Designing a helical minibinder against RecX

The target was the regulatory protein RecX from Gammaproteobacteria, a modulator of the recombinase RecA. Its site was a largely helical surface on which arginines surrounded a small hydrophobic patch.

Target sequence: MNESGSTSSISAADVRRAAMDLLARREHAAGELRRKLNARFRDASELVEIGVQRLTQEGLQSDVRLAEAFVNSRIGKGHGPLKVRKELQQREVSPEIISCAIAHAHVEWTELAASVLEKRFGDAAQGGKAFDARERGRRSRFLQQRGFTFEQISEVL

Starting binder, 65 residues: MSKKAKKLYKKLKKIAKNMTIEELDELFDKLVREVLKSGDVNAQEIIKVFFKLYRFVRRRRRRRR

Target Met20, Leu23, Ala24 and Leu60 formed the patch, which binder Phe28 and Ile47 initially covered. Beside it, binder Asp25 paired with target Arg17, and binder Asp29 with target Arg16 and Arg54.

All structures and outcomes here were computed predictions, not laboratory measurements. Each step placed several substitutions in the parent sequence, meaning the best binder up to that point.

1. Phe28→Asn/Val32→Ala/Leu36→Phe, all in binder helix 2, left predicted affinity about level and was not kept. Asn28 gave up the ring's contact with target Leu60 but hydrogen-bonded to target Arg16. The short Ala32 hardly reached the target, while Phe36 lay against target Glu58 and Gly59. New polar contacts may have offset lost hydrophobic ones.

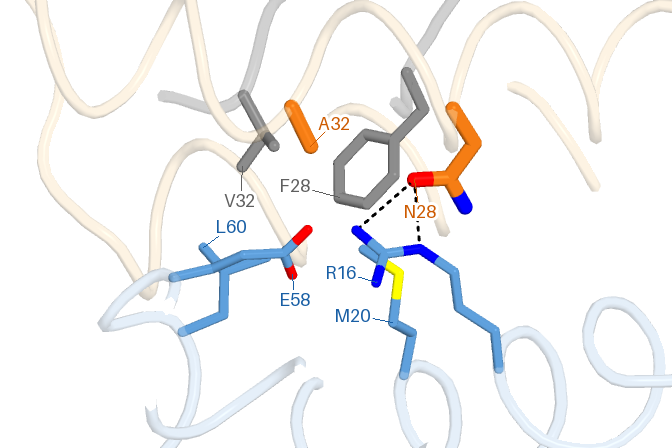
Phe28→Asn/Val32→Ala near target Arg16, Met20 and Leu60, with old side chains gray, new ones orange and target residues blue. Here and below, any dashes link polar atoms that lie close in one sampled model; only those that persist from model to model count as bonds in the text.

2. Phe28→Leu/Ala43→Ser/Ile47→Val scored below the parent sequence. In helix 3, Val47 retained isoleucine's partners, and Ser43 exchanged contact with target Leu60 for a hydrogen bond to target Arg65. Leu28 made no lasting contact, so poorer coverage of the hydrophobic patch was a plausible cause.

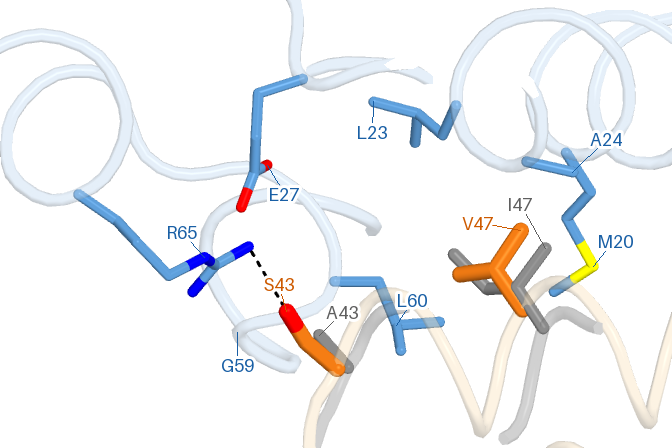
Ala43→Ser/Ile47→Val with target Met20, Leu23, Leu60 and Arg65.

3. With Phe28→Trp/Val32→Ile/Phe50→Leu, predicted affinity fell. Ile32 kept valine's contacts and Leu50 settled against target Met20, but Trp28 only grazed target Arg16 and Leu60, suggesting that the larger ring fitted poorly. The salt bridge from binder Asp25 to target Arg17 also disappeared.

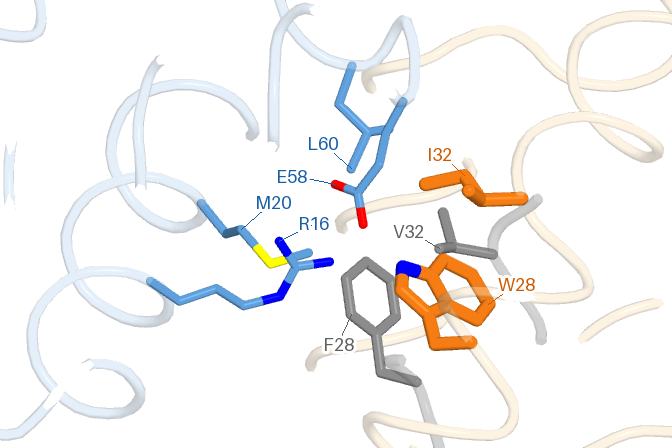
Phe28→Trp/Val32→Ile beside target Arg16, Met20, Glu58 and Leu60.

4. Leu36→Glu/Ala43→Asn/Tyr54→Asp scored far below the parent sequence. Binder Leu36 and Ala43 had both touched target Leu60, and binder Tyr54 had rested against target Arg17. The variant could not be placed reliably, so its contacts were unknown, but putting charged or polar groups at three packing positions may have removed too much nonpolar surface.

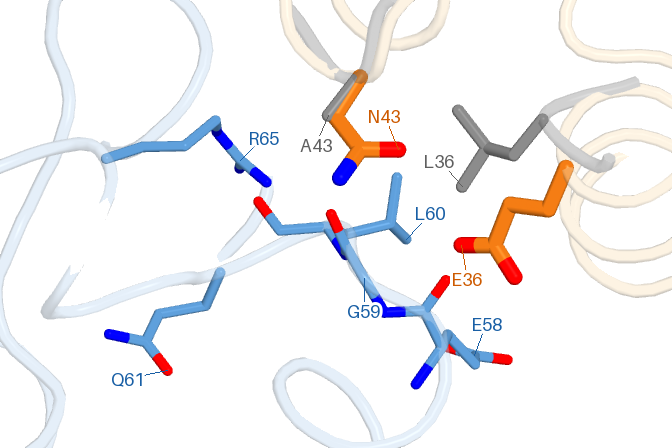
Leu36→Glu/Ala43→Asn, overlaid on the parent's pose, near target Glu58, Leu60 and Arg65.

5. Predicted affinity fell after Phe28→Leu/Gln44→Glu. The binder shifted, and Leu28 reached target Leu60 but no longer target Arg16 or Met20. Gln44 had hydrogen-bonded to the backbone of target Ala24, whereas Glu44 lay against target Arg65. Unlike an amide, a carboxylate cannot donate a hydrogen bond, though either substitution could have been responsible.

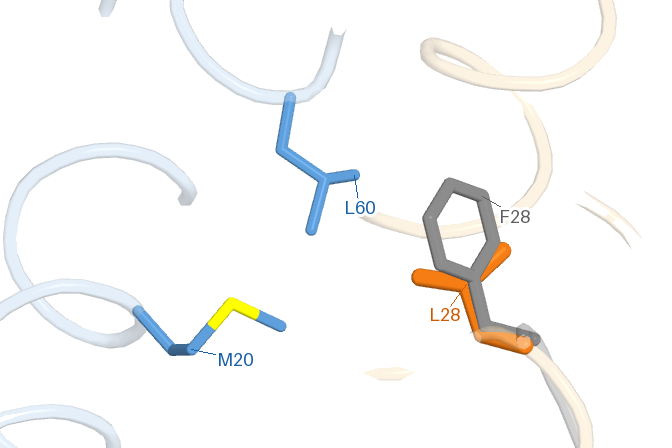
Phe28→Leu near target Met20 and Leu60, with the old binder overlaid on the new pose.

6. For Phe28→Asn/Leu36→Phe/Tyr54→Glu, predicted affinity fell steeply. No dependable arrangement of the complex emerged. The first two substitutions had been tolerated in step 1, albeit alongside Ala32, which pointed toward position 54. As step 4 also hinted, an acid there seemed a poor replacement for an aromatic ring against target Arg17, despite the complementary charge.

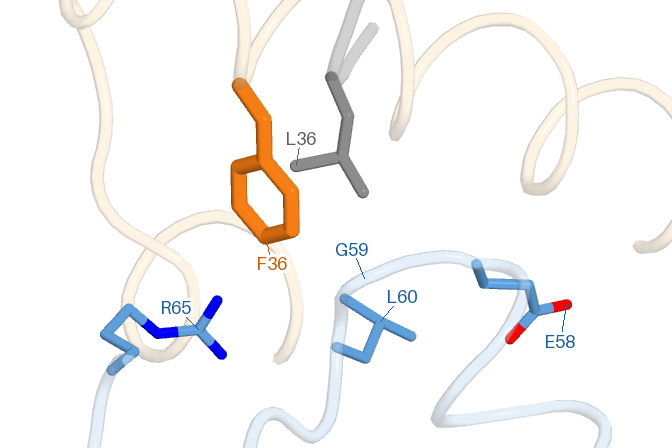
Leu36→Phe with target Glu58, Gly59, Leu60 and Arg65.

7. Asn18→Thr/Gln44→Arg/Ile47→Ala scored above the parent sequence and replaced it. Arg44, long and rich in hydrogen-bond donors, engaged the backbone of target Arg25 as well as that of target Ala24. Ala47 still touched target Leu23 and Ala24 but lost target Met20 and Leu60, and position 18, in helix 1, stayed off the interface. The added backbone bonding was a likely source of the gain, although it was not tested alone.

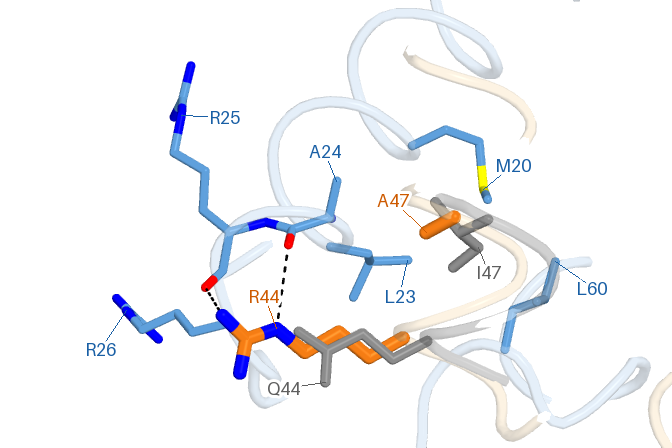
Gln44→Arg/Ile47→Ala near target Met20, Leu23, Ala24 and Arg25.

8. Arg33→Leu/Arg44→Lys/Arg58→Lys scored far below the new parent sequence. Binder Arg33 had leaned on target Glu58, and binder Arg58 had sat near the similarly charged target Arg17. Lys44 preserved the charge but perhaps could not reproduce arginine's backbone bonds. With the variant's placement uncertain, that remained a guess.

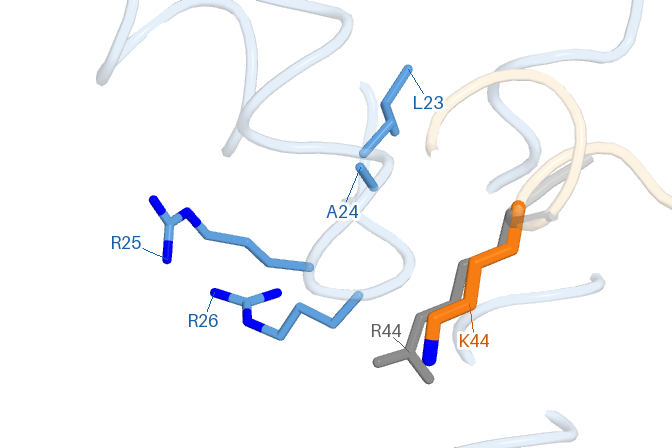
Arg44→Lys beside target Leu23, Ala24, Arg25 and Arg26.

9. Ile21→Asn/Leu36→Ile/Lys48→Tyr brought a large fall in predicted affinity. Asn21 still met target Arg17, and Tyr48 still met target Ala24. Ile36 kept target Leu60 but lost target Gly59, and binder Asp29 came close to another acid, target Glu58. These modest changes did not explain so large a fall.

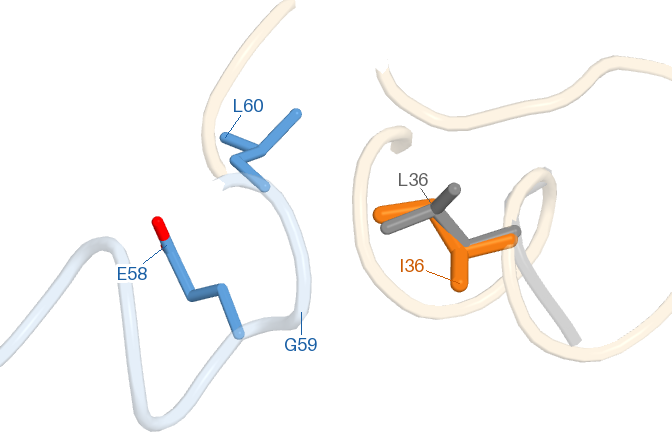
Leu36→Ile with target Glu58, Gly59 and Leu60.

10. Ile21→Ser/Leu36→Glu/Arg44→Ala scored about even with the parent sequence, which was retained. The binder adopted a different pose: Ser21 left target Arg17, Glu36 lay against target Glu58 despite their like charges, and Ala44 touched target Arg65 in place of arginine's backbone bonds. The rearrangement may have compensated, so the result said little about these residues in the original pose.

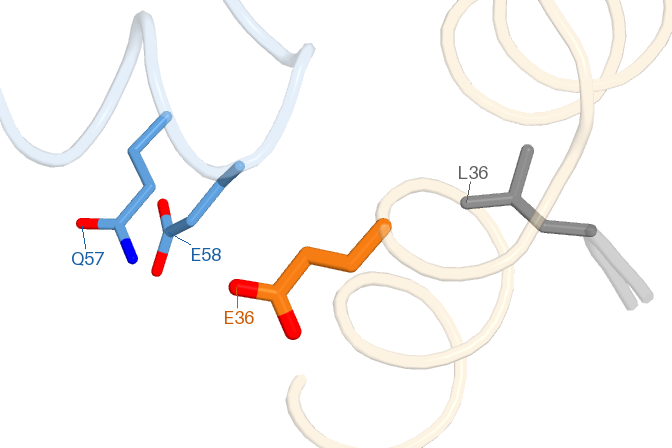
Leu36→Glu near target Gln57 and Glu58, with the old binder overlaid on the new pose.

11. Predicted affinity fell with Phe28→Ile/Asp29→Glu/Arg33→Asn. Ile28 only brushed target Arg16, and Asn33 scarcely reached target Glu58. The longer Glu29 kept the salt bridge to target Arg54 but lost the one to target Arg16, while binder Asp25 switched from target Arg17 to those two arginines. The new pairings apparently did not make up for the lost packing.

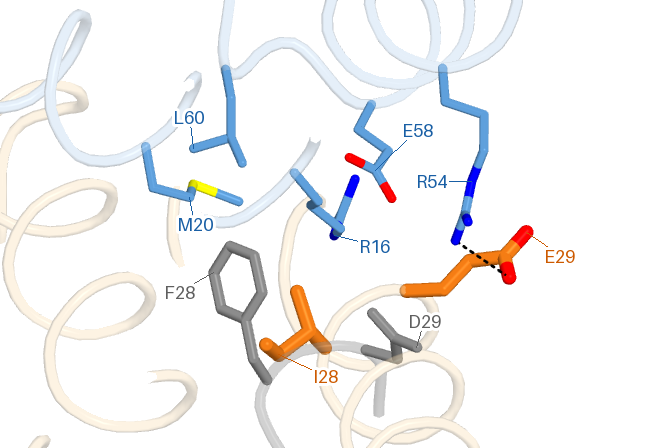
Phe28→Ile/Asp29→Glu among target Arg16, Met20, Arg54 and Leu60.

12. Phe28→Leu/Asp29→Gln/Ala43→Phe scored far below the parent sequence. In a shifted pose, neutral Gln29 formed neither of aspartate's salt bridges, and Leu28 retained only target Leu60. Phe43 lost alanine's contact with that same leucine, perhaps because the ring was too bulky. Both charge and fit could have contributed.

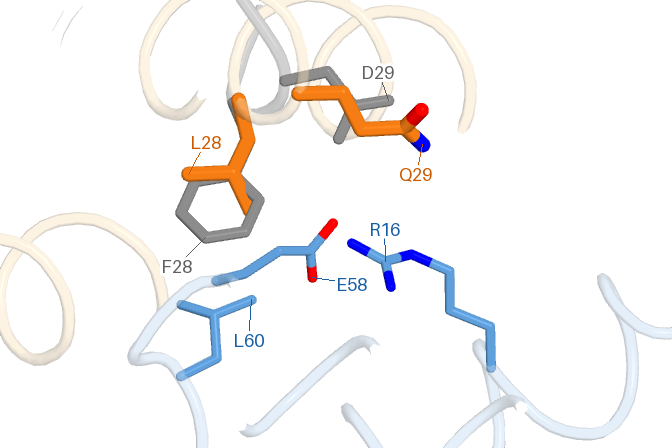
Phe28→Leu/Asp29→Gln near target Arg16, Glu58 and Leu60, with the old binder overlaid on the new pose.

13. After Asp25→Asn/Asp29→Gly/Lys48→Arg, predicted affinity fell sharply. Arg48 touched target Ala24 as lysine had, but the aspartates' salt bridges to target Arg16, Arg17 and Arg54 were gone. Asn25 made hydrogen bonds with target Arg16 and Arg54, yet neutral groups probably could not replace negative charge against so basic a surface.

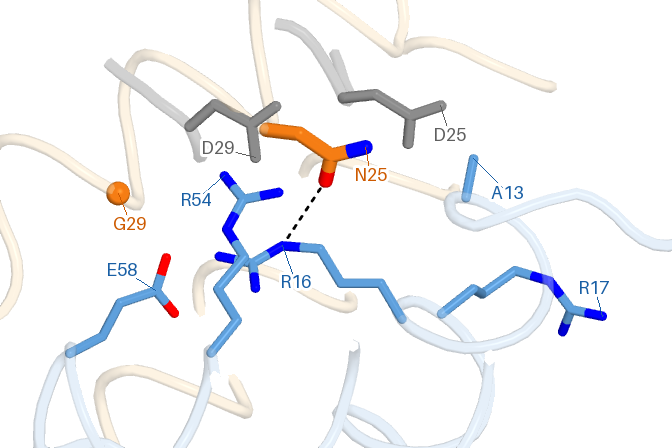
Asp25→Asn/Asp29→Gly with target Arg16, Arg17 and Arg54.

14. With Phe28→Asn/Arg33→Gly, predicted affinity rose, and the variant became the parent sequence. Asn28 gave up target Met20 and Leu60 for a hydrogen bond to target Arg16, and Gly33 largely withdrew from target Glu58. As in step 1, binder Asp25 gained contact with target Ala13, and binder Asp29 a backbone hydrogen bond with target Arg54. Smaller side chains may have let helix 2 sit closer, but neither substitution could be credited alone.

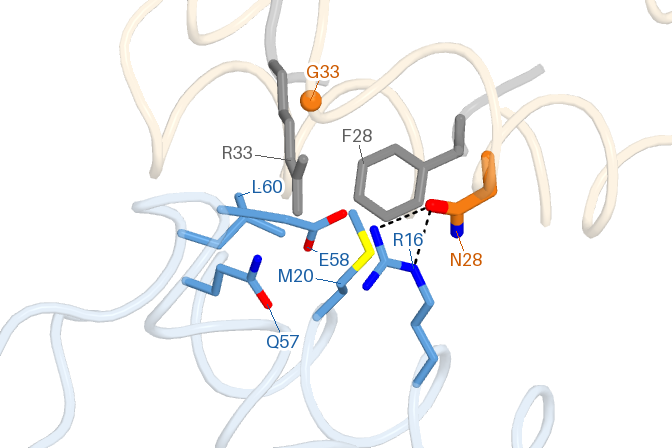
Phe28→Asn/Arg33→Gly near target Arg16, Met20, Glu58 and Leu60.

15. Lys4→Glu/Val32→Ala/Phe51→Met scored above the parent sequence and was carried forward. Flexible Met51 kept the ring's contact with target Asp21 and also reached target Met20. Ala32 only skimmed the surface, possibly making room, as binder Asn28 added a backbone hydrogen bond with target Arg16. Glu4, in helix 1, had no stable partner, though it reduced the binder's positive charge.

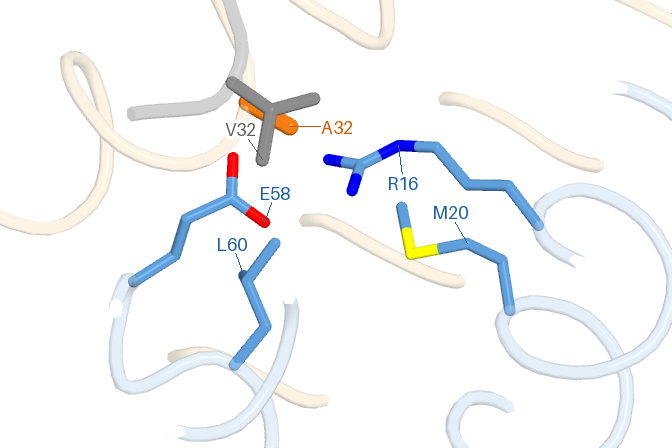
Val32→Ala beside target Arg16, Met20, Glu58 and Leu60.

16. Asn28→Phe/Gly33→Ser/Ala47→Ile left predicted affinity essentially unchanged, and the parent sequence stood. Phe28 and Ile47 both regained target Leu60, while Ser33 had no lasting contact. The hydrogen bonds from position 28 to target Arg16 vanished, as did the backbone bond between binder Asp29 and target Arg54. Fuller packing and polar bonding seemed to be comparable alternatives.

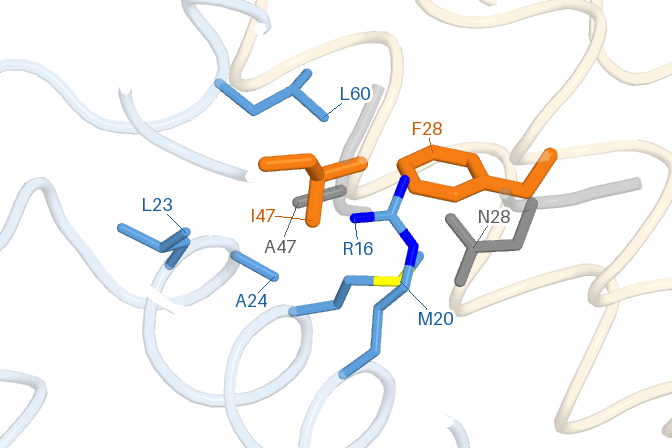
Asn28→Phe/Ala47→Ile with target Arg16, Met20, Leu23 and Leu60.

The best design came from step 15 and scored far above the start, with a confidently predicted interface. It carried Lys4→Glu/Asn18→Thr/Phe28→Asn/Val32→Ala/Arg33→Gly/Gln44→Arg/Ile47→Ala/Phe51→Met.

Final binder: MSKEAKKLYKKLKKIAKTMTIEELDELNDKLAGEVLKSGDVNAREIAKVFMKLYRFVRRRRRRRR

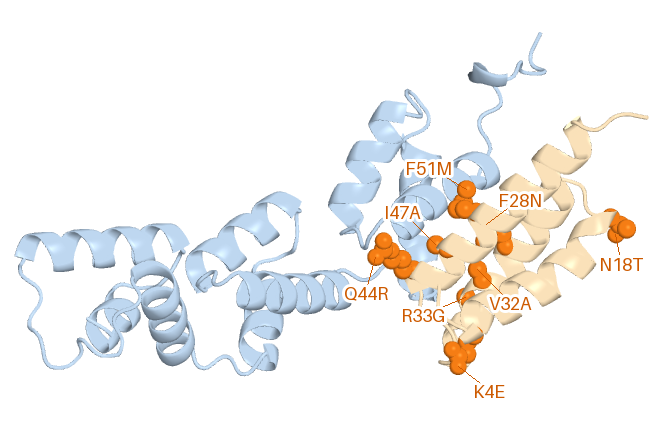
The final complex, with the target pale blue, the binder pale orange and side chains that differ from the start as orange spheres.

Because substitutions came in groups, lessons about single positions remained inferences. On binder helix 2, the predictions favored aspartates at 25 and 29 facing target Arg17 and Arg54. Position 28 accepted either asparagine for hydrogen bonding or phenylalanine for packing, and small residues suited 32 and 33. On helix 3, they favored arginine at 44 for bonding to the target backbone, methionine at 51 beside target Met20, and tyrosine at 54 against target Arg17. Binder Leu36, Ala43 and either alanine or isoleucine at 47 covered the hydrophobic patch.

The predictions argued against neutralizing the two aspartates, placing an acid at 54, enlarging Ala43, or using leucine, isoleucine or tryptophan at 28. Overall, they favored a binder that met the target's arginines with well-placed acids and hydrogen bonds while fitting nonpolar side chains snugly around target Met20 and Leu60.